Single edits to a nanobody modelled against a Chloroflexota N-acetyltransferase

The target was an N-acetyltransferase from a Chloroflexota bacterium, possibly a single domain of the protein.

Target sequence: MLPIEYPFVSSSELHLGANDSITRDESFFHQGDPIMAYELETRRALLRNITLDDAQEYYDQIWSQPDVMRYLPGGAPRVREQTETYINYFSNHWATHGFGLWGVVIKETSKFVGHCGIQIIQETQEIEVAYAFGKDYWGQGLGSETAHASLRFGFEELGLERIIAIAVPENMASRRIMEKNGMKYQGEKRMVGFDLSYYVLMRHEFVPNNEPYLLRKL

Starting nanobody, numbered sequentially rather than by an antibody scheme: DVQLQESGGGSVQAGGSLTLSCTASGLIRAVVGYGWYRQAPGKERELIATIFSNGATIYKDSVQGRFIITRDNTGDNTKSTVTLQMNRLKPEDTAVYYCNTLRPVFFLMTWGQGTRVTVSS

Backbone model:
Amino acid sequence: MLPIEYPFVSSSELHLGANDSITRDESFFHQGDPIMAYELETRRALLRNITLDDAQEYYDQIWSQPDVMRYLPGGAPRVREQTETYINYFSNHWATHGFGLWGVVIKETSKFVGHCGIQIIQETQEIEVAYAFGKDYWGQGLGSETAHASLRFGFEELGLERIIAIAVPENMASRRIMEKNGMKYQGEKRMVGFDLSYYVLMRHEFVPNNEPYLLRKL
Amino acid sequence: DVQLQESGGGSVQAGGSLTLSCTASGLIRAVVGYGWYRQAPGKERELIATIFSNGATIYKDSVQGRFIITRDNTGDNTKSTVTLQMNRLKPEDTAVYYCNTLRPVFFLMTWGQGTRVTVSS
């Protein structure tokens, strides 16, 4: 992988197909074929790249909410401007690796409600499925639905052999989503300074369901 | 865990330059990004510059072309130093400047203590 030599631009003068400088038409990485983004539709949700236009709603749904943050290590609500850093990181991950976390939009209402997808854990180089949703959207099956589609993307489109998931042990809702998707508990693991419940799913163990799944390469 | 130590703040006349430094140590192999934020009196903290481990940089419009973020890992895998070169400083750049790190697992951030920059007319 070439080191990135171009600035990651988020100025008002540039935007990305995923709100990063690495879009097909305006990417600083444009030395050959542009890095393609994906969108994914499930029964209820559109999974699309998060852009800076989403920043306020993303902050309101997730990073400002104590009830959501209590189940993430570090626990405290974030400041609004950290949300831009997260969005820029997601865009950089997509540009660098061809996959990443999506924003989750409810198709019926067009409401942005959180994130879901797969990403690299820098410390271990393992690939995790990760998700978080605003509290009003808990208990509706949305997490299981979007996590399943994300796992399917990883195994089928990217050809991954192994995907993990982690959560603080008391996050029973997140762990139930992992279990509903066939992920197997492997014990507690110390990662990034926390003791986390650690789950694994191997490609040969993955059983795609019959739910709607429409993947588009952009 | 990650520890951050900032330095380089101070007072300067408008038009002058300052260089801020931030040294990160500890669990830096998990860090994928470093940022500089600032907080002017009576205002919210704002992101002004980011550098990712792959070298990509992002600047807020108000500092684009004047501030330069760089990262230096000179032969020591236990430390990383990030600098912010601030040129053509204006009174509105007066603020406390904070370095932070981004670790992607759970989007953890570690903050420095802040260093004060005063730009007089």

Every structure and outcome described here came from computational prediction, and none was measured.

1. The first mutant carried p.Arg29Ser in CDR1 of the binder, where the arginine had rested against the target's Glu123 and formed a salt bridge with it. It ranked level with the starting design, which remained the baseline. The serine only grazed the target's Gln122 and Glu123, and the binder moved, taking its Phe106 away from target Leu72. The salt bridge therefore seemed dispensable, perhaps because water competes well for charged groups on a protein surface.

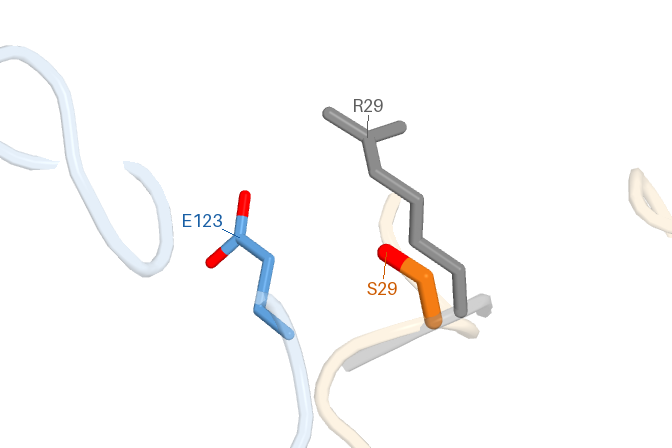
The p.Arg29Ser edit beside target Glu123, with the old side chain in gray, the new one in orange and target residues in blue. Here and below, any dashes link polar atoms that lie close in one sampled model; the text follows the consensus of the predictions, so the two can differ.

2. In CDR2, p.Ala56Ile replaced an alanine that lay just within reach of the target's Asn92. The modelled interface neither improved nor deteriorated, and the edit was dropped. Although the pose changed, the isoleucine made the same marginal contact, so its added nonpolar surface apparently found little to cover.

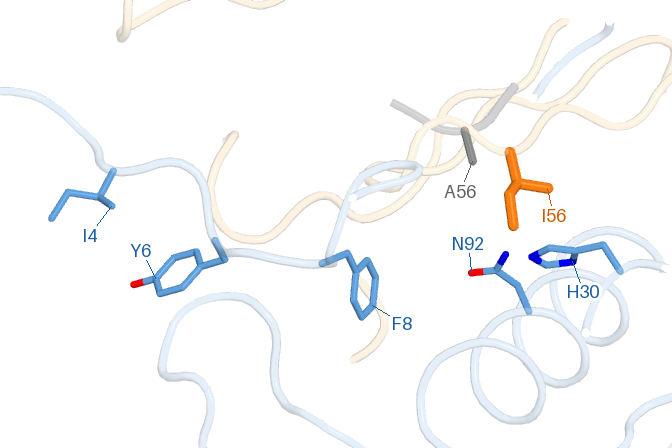
The p.Ala56Ile edit with target Ile4, Tyr6, Phe8, His30 and Asn92.

3. The edit p.Phe107Leu altered a CDR3 residue whose ring had lain against the target's Trp63, Tyr86, Phe90, Leu101 and His115, and whose backbone had hydrogen-bonded to target Arg78 and Tyr86. This mutant ranked higher and became the baseline. The leucine retained the packing with Trp63, Tyr86 and His115 and the bond to Arg78, but gave up the other contacts. The binder also settled differently: its Leu27 reached target Glu123, and its Leu47 took over from Tyr37 against target Glu81, while its Phe52 left target Asn92 and its Phe106 lost a backbone bond to Arg78. A smaller, more flexible hydrophobic side chain may have fitted this aromatic pocket more easily, although the contacts alone did not explain the gain.

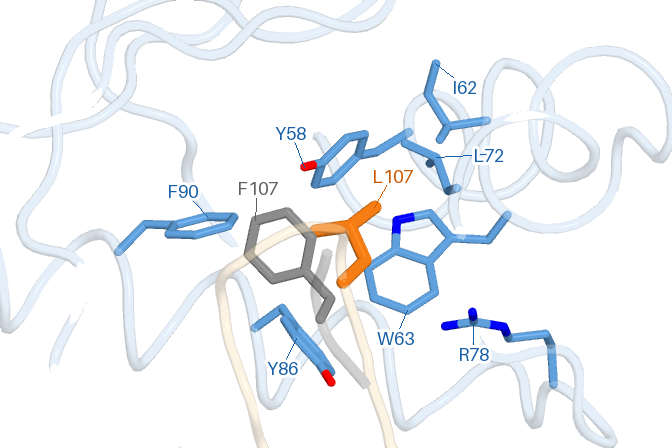
The p.Phe107Leu edit among target Tyr58, Ile62, Trp63, Leu72, Arg78, Tyr86 and Phe90.

4. Also in CDR3, p.Pro104Ser removed a proline that had leaned on the target's Tyr89. The edit was computed to be favorable and joined Leu107 in the baseline. Ser104 formed a hydrogen bond through its backbone to target Gln119 and another to the backbone of target Gln122. As the pose adjusted, the binder's Ala30 met target Glu123 and its Tyr37 returned to target Glu81 in place of Leu47, although binder Glu44 again came close to that like charge. Proline has no amide hydrogen and restricts the backbone, so a small polar replacement probably let the loop adapt to the target's strand around Gln119.

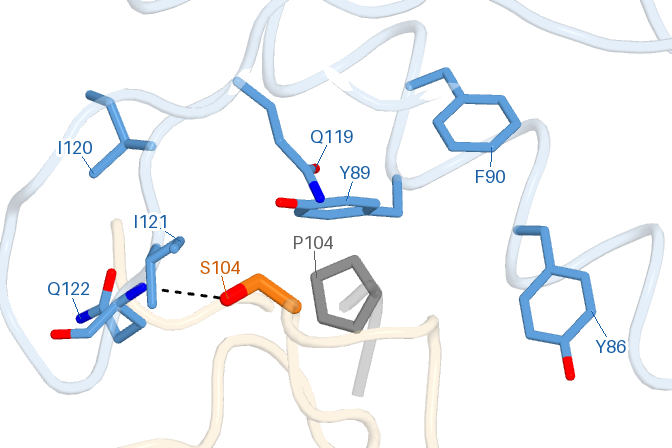
The p.Pro104Ser edit with target Tyr86, Tyr89, Phe90 and Gln119 to Gln122.

5. The next mutant introduced p.Phe106Leu in CDR3, where the phenylalanine had spanned the target's Leu72, Pro73, Ile166 and Leu196. The modelled interface deteriorated sharply, and Phe106 was retained. Of those partners the leucine kept only Pro73, instead touching target Val192 and Phe194 and making a backbone hydrogen bond to Arg78. The binder shifted, and despite some new contacts its Ser104 lost the bond to target Gln119 and its Val105 left target Val192. The broad ring was probably needed to bridge a hydrophobic site formed by both loop and strand residues. The same substitution thus had opposite effects at adjacent positions.

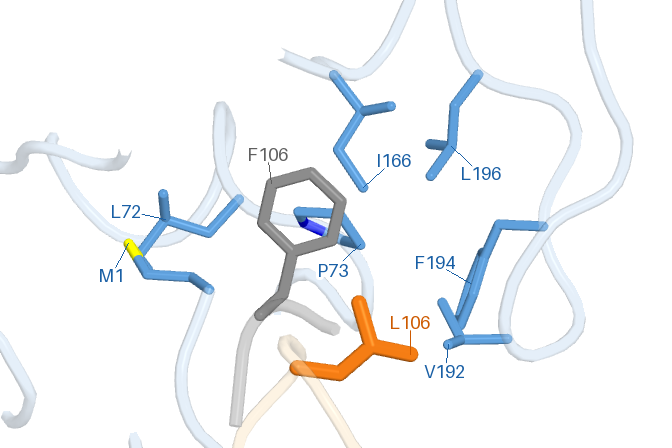
The p.Phe106Leu edit with target Leu72, Pro73, Ile166, Val192, Phe194 and Leu196.

6. With p.Val31Ile, a methylene group was added to a CDR1 residue that had scarcely reached the target's Gln122. The ranking was essentially unchanged, as was the baseline. The isoleucine brushed Gln122 just as lightly, which suggested that this position lay too far out for a modest extension to matter.

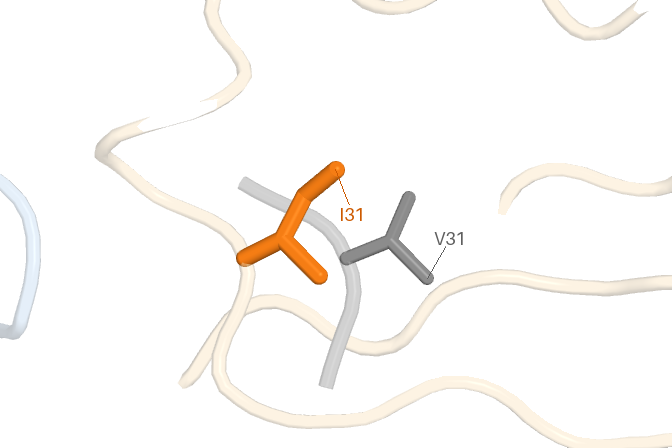
The p.Val31Ile edit, with no target residue near enough to be drawn.

7. The edit p.Ala56Asn placed an amide at the CDR2 position where alanine had made only glancing contact with the target's Glu26 and Asn92. It was computed to be neutral and was not carried forward. The asparagine did form a hydrogen bond to Asn92, but at the rim of the interface such a bond may do little more than replace one to water.

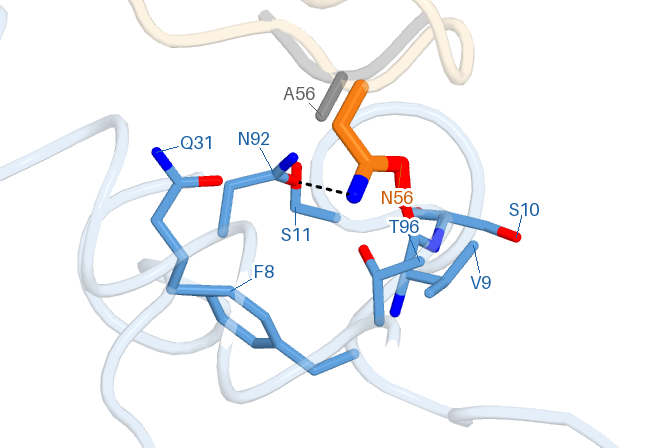
The p.Ala56Asn edit with target Phe8 to Ser11, Gln31, Asn92 and Thr96.

8. In CDR3, p.Val105Thr exchanged a methyl group for a hydroxyl on a side chain that had nestled against the target's Ile121, Ile166 and Val192. The mutant ranked alongside the baseline, so valine stayed. Threonine preserved the contacts with Ile166 and Val192 and traded Ile121 for a hydrogen bond to target Glu128. Nearby, binder Phe106 gained contact with Val192, while Ser104 lost its bond to target Gln119. The two residues have nearly the same shape, and the polar gain plausibly offset the losses.

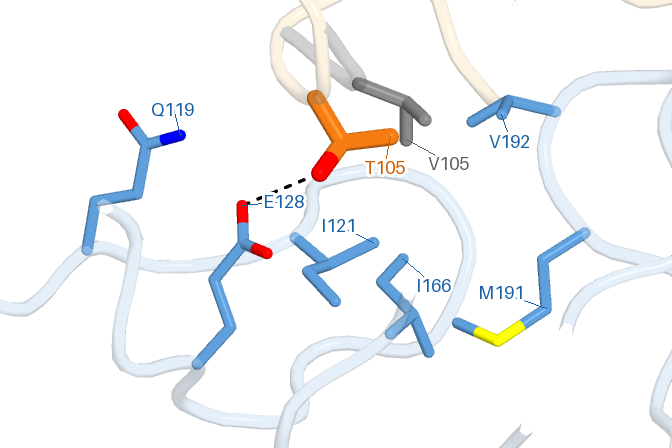
The p.Val105Thr edit with target Gln119, Ile121, Glu128, Ile166, Met191 and Val192.

9. A negative charge entered CDR2 with p.Asn54Asp, at an asparagine that had hydrogen-bonded to the target's Asn92 and Thr96. The modelled interface held steady, and the baseline was kept. Aspartate made both bonds, presumably because it matches asparagine in size and both partners can donate hydrogen bonds. The charge brought no evident benefit or penalty.

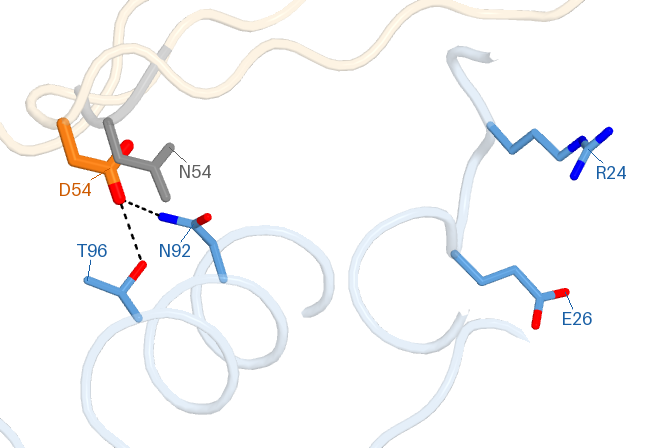
The p.Asn54Asp edit with target Arg24, Glu26, Asn92 and Thr96.

10. The edit p.Arg103Val shortened and neutralized a CDR3 residue that had only skimmed the target's Val192. This mutant ranked neither higher nor lower and was set aside. The valine sat more closely against Val192, while binder Ser104 gained a hydrogen bond to the backbone of target Ile120 and binder Phe106 reached target Ala167. Why these additions brought no gain was unclear, but the arginine's charge did not appear essential.

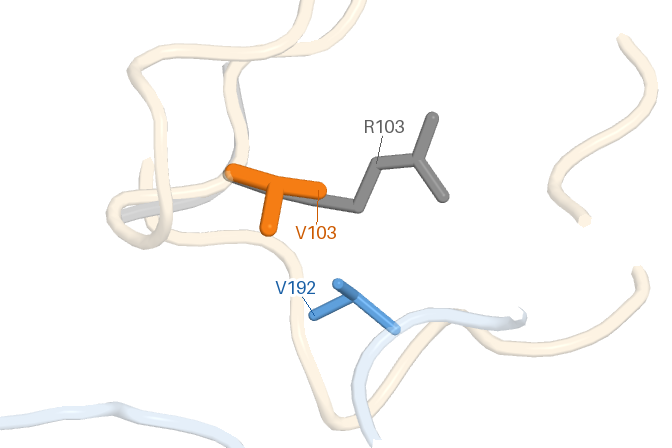
The p.Arg103Val edit beside target Val192.

11. In p.Ser104His, an imidazole ring replaced the CDR3 serine that had bonded to the target's Gln119 and to the backbone of its Gln122. The edit was computed to be unfavorable, and serine remained in the baseline. Histidine formed its own hydrogen bond to Gln119 and lay against target Ile121, but the bond to Gln122 disappeared and the pose moved. Binder Ser53 picked up a bond to Gln122, whereas binder Leu47 and Met109 parted from target Glu84 and Tyr86, respectively. Since serine outranked both proline and histidine, the position seemed to suit a residue that was small as well as unconstrained.

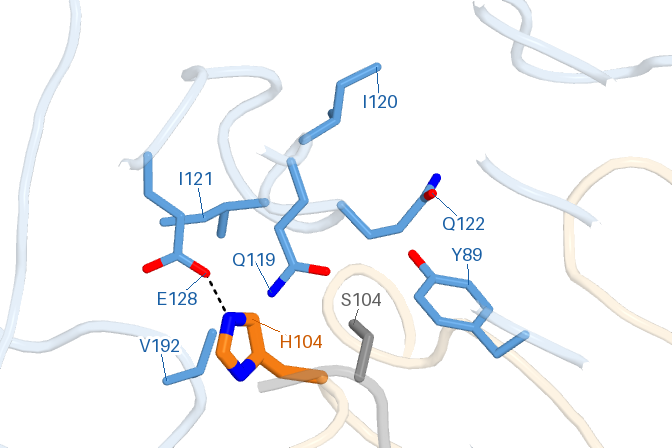
The p.Ser104His edit with target Tyr89, Gln119 to Gln122, Glu128 and Val192.

12. The edit p.Asn54Tyr put an aromatic side chain in CDR2, in place of the asparagine bonded to the target's Asn92 and Thr96. The mutant ranked lower and was discarded. Tyrosine pressed against both residues without hydrogen-bonding to either, and the binder was displaced. In CDR3, Ser104 lost its bond to target Gln119, and Phe106 exchanged target Ile166 for Val192. The ring was probably too bulky to sit against this part of the target's helix without disturbing distant contacts.

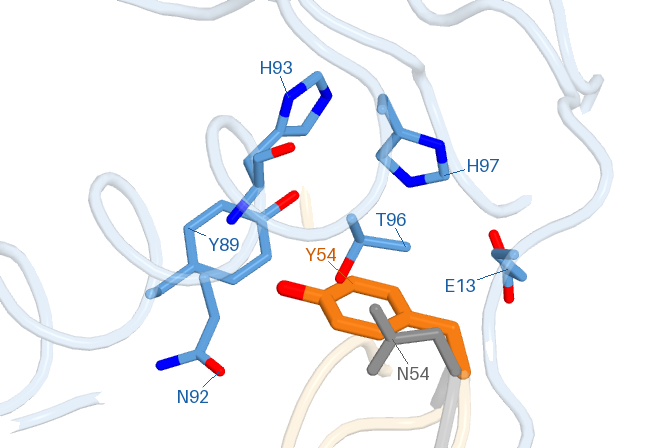
The p.Asn54Tyr edit, with the old binder laid onto the new pose, near target Glu13, Tyr89, Asn92, His93, Thr96 and His97.

13. In CDR1, p.Gly33Leu added a side chain where glycine had made no consistent contact with the target. The modelled interface improved, and the mutant became the baseline. Leu33 packed against the target's Thr85 and Tyr89, one turn apart on the same helix. The binder's Phe52 and Met109 lost contact with Tyr89 and Tyr86, respectively, and its Ser104 lost the bond to the backbone of target Gln122. The leucine most likely filled a gap over the helix, burying enough nonpolar surface to outweigh these losses.

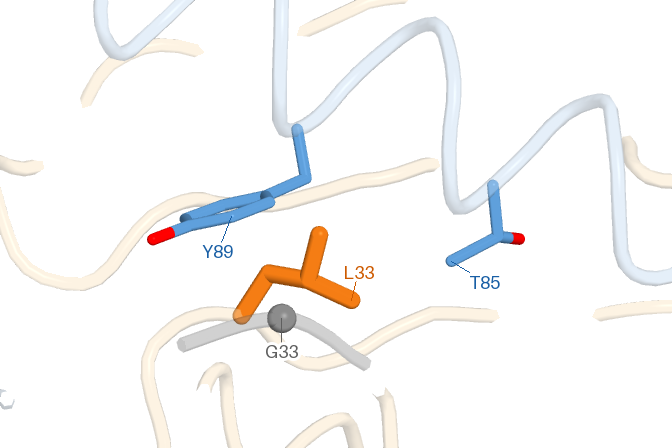
The p.Gly33Leu edit with target Thr85 and Tyr89.

14. The edit p.Asn54Thr was made in CDR2, where the asparagine now hydrogen-bonded only to the target's Thr96. No appreciable change in ranking followed, and asparagine was kept. Threonine made no lasting contact with the target, so that bond apparently contributed little. This supported bulk, more than lost hydrogen bonds, as the reason for the earlier result with tyrosine.

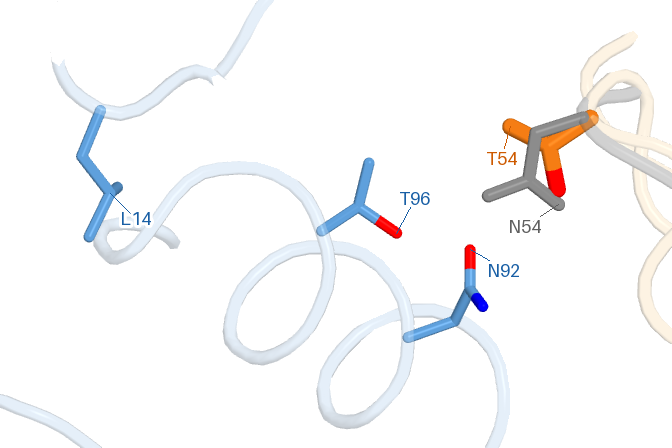
The p.Asn54Thr edit with target Leu14, Asn92 and Thr96.

15. With p.Ala56Leu, a longer hydrophobic side chain replaced the CDR2 alanine at the fringe of the target's Asn92. The edit was computed to be neither favorable nor unfavorable and was not adopted. The leucine reached target Leu16, but this peripheral contact seemed to add little, in keeping with the neutral results for isoleucine and asparagine.

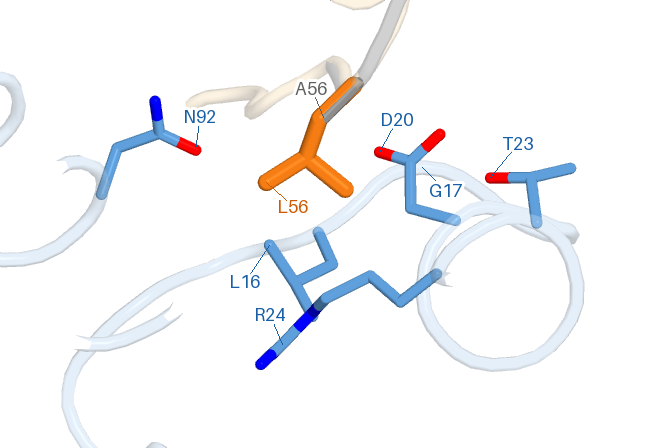
The p.Ala56Leu edit with target Leu16, Gly17, Asp20, Thr23, Arg24 and Asn92.

The best design combined p.Gly33Leu, p.Pro104Ser and p.Phe107Leu. It ranked far higher than the starting nanobody, and its interface was predicted with confidence.

Final sequence: DVQLQESGGGSVQAGGSLTLSCTASGLIRAVVLYGWYRQAPGKERELIATIFSNGATIYKDSVQGRFIITRDNTGDNTKSTVTLQMNRLKPEDTAVYYCNTLRSVFLLMTWGQGTRVTVSS

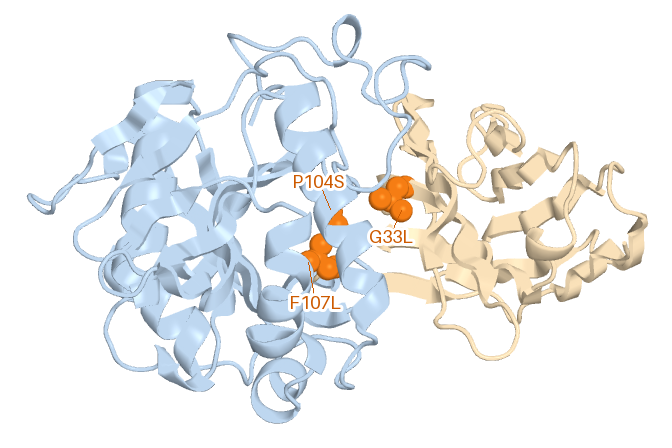
The whole final complex, with the target in pale blue, the binder in pale orange and the side chains that differ from the start as orange spheres.

The predictions favored a binder whose CDR3 placed hydrophobic side chains of the appropriate size in two neighboring sites. Binder position 106 preferred phenylalanine, which in the final model covered the target's Pro73, Ile166, Val192 and Leu196. Position 107 preferred leucine, set among target Trp63, Tyr86, Tyr89 and Phe90 with its backbone bonded to Arg78. Position 104 did best with serine, which ended up against target Tyr89 without its earlier hydrogen bonds, suggesting that small size and backbone freedom mattered most. Position 105 accepted either valine or threonine.

The target's helix from Glu81 to Thr96 supplied the other main surface, and there the predictions favored leucine over glycine at binder position 33, covering Thr85 and Tyr89. The binder's Tyr37, Leu47, Phe52, Ile58, Leu102, Met109 and Trp111 also lined this helix, although none was varied. The edits tried at binder positions 29, 31, 56 and 103 made little difference, and position 54 tolerated compact polar residues. The choices to avoid, on these predictions, were a proline or a bulky ring at 104, a large aromatic side chain at 54 and, above all, the loss of the phenylalanine ring at 106.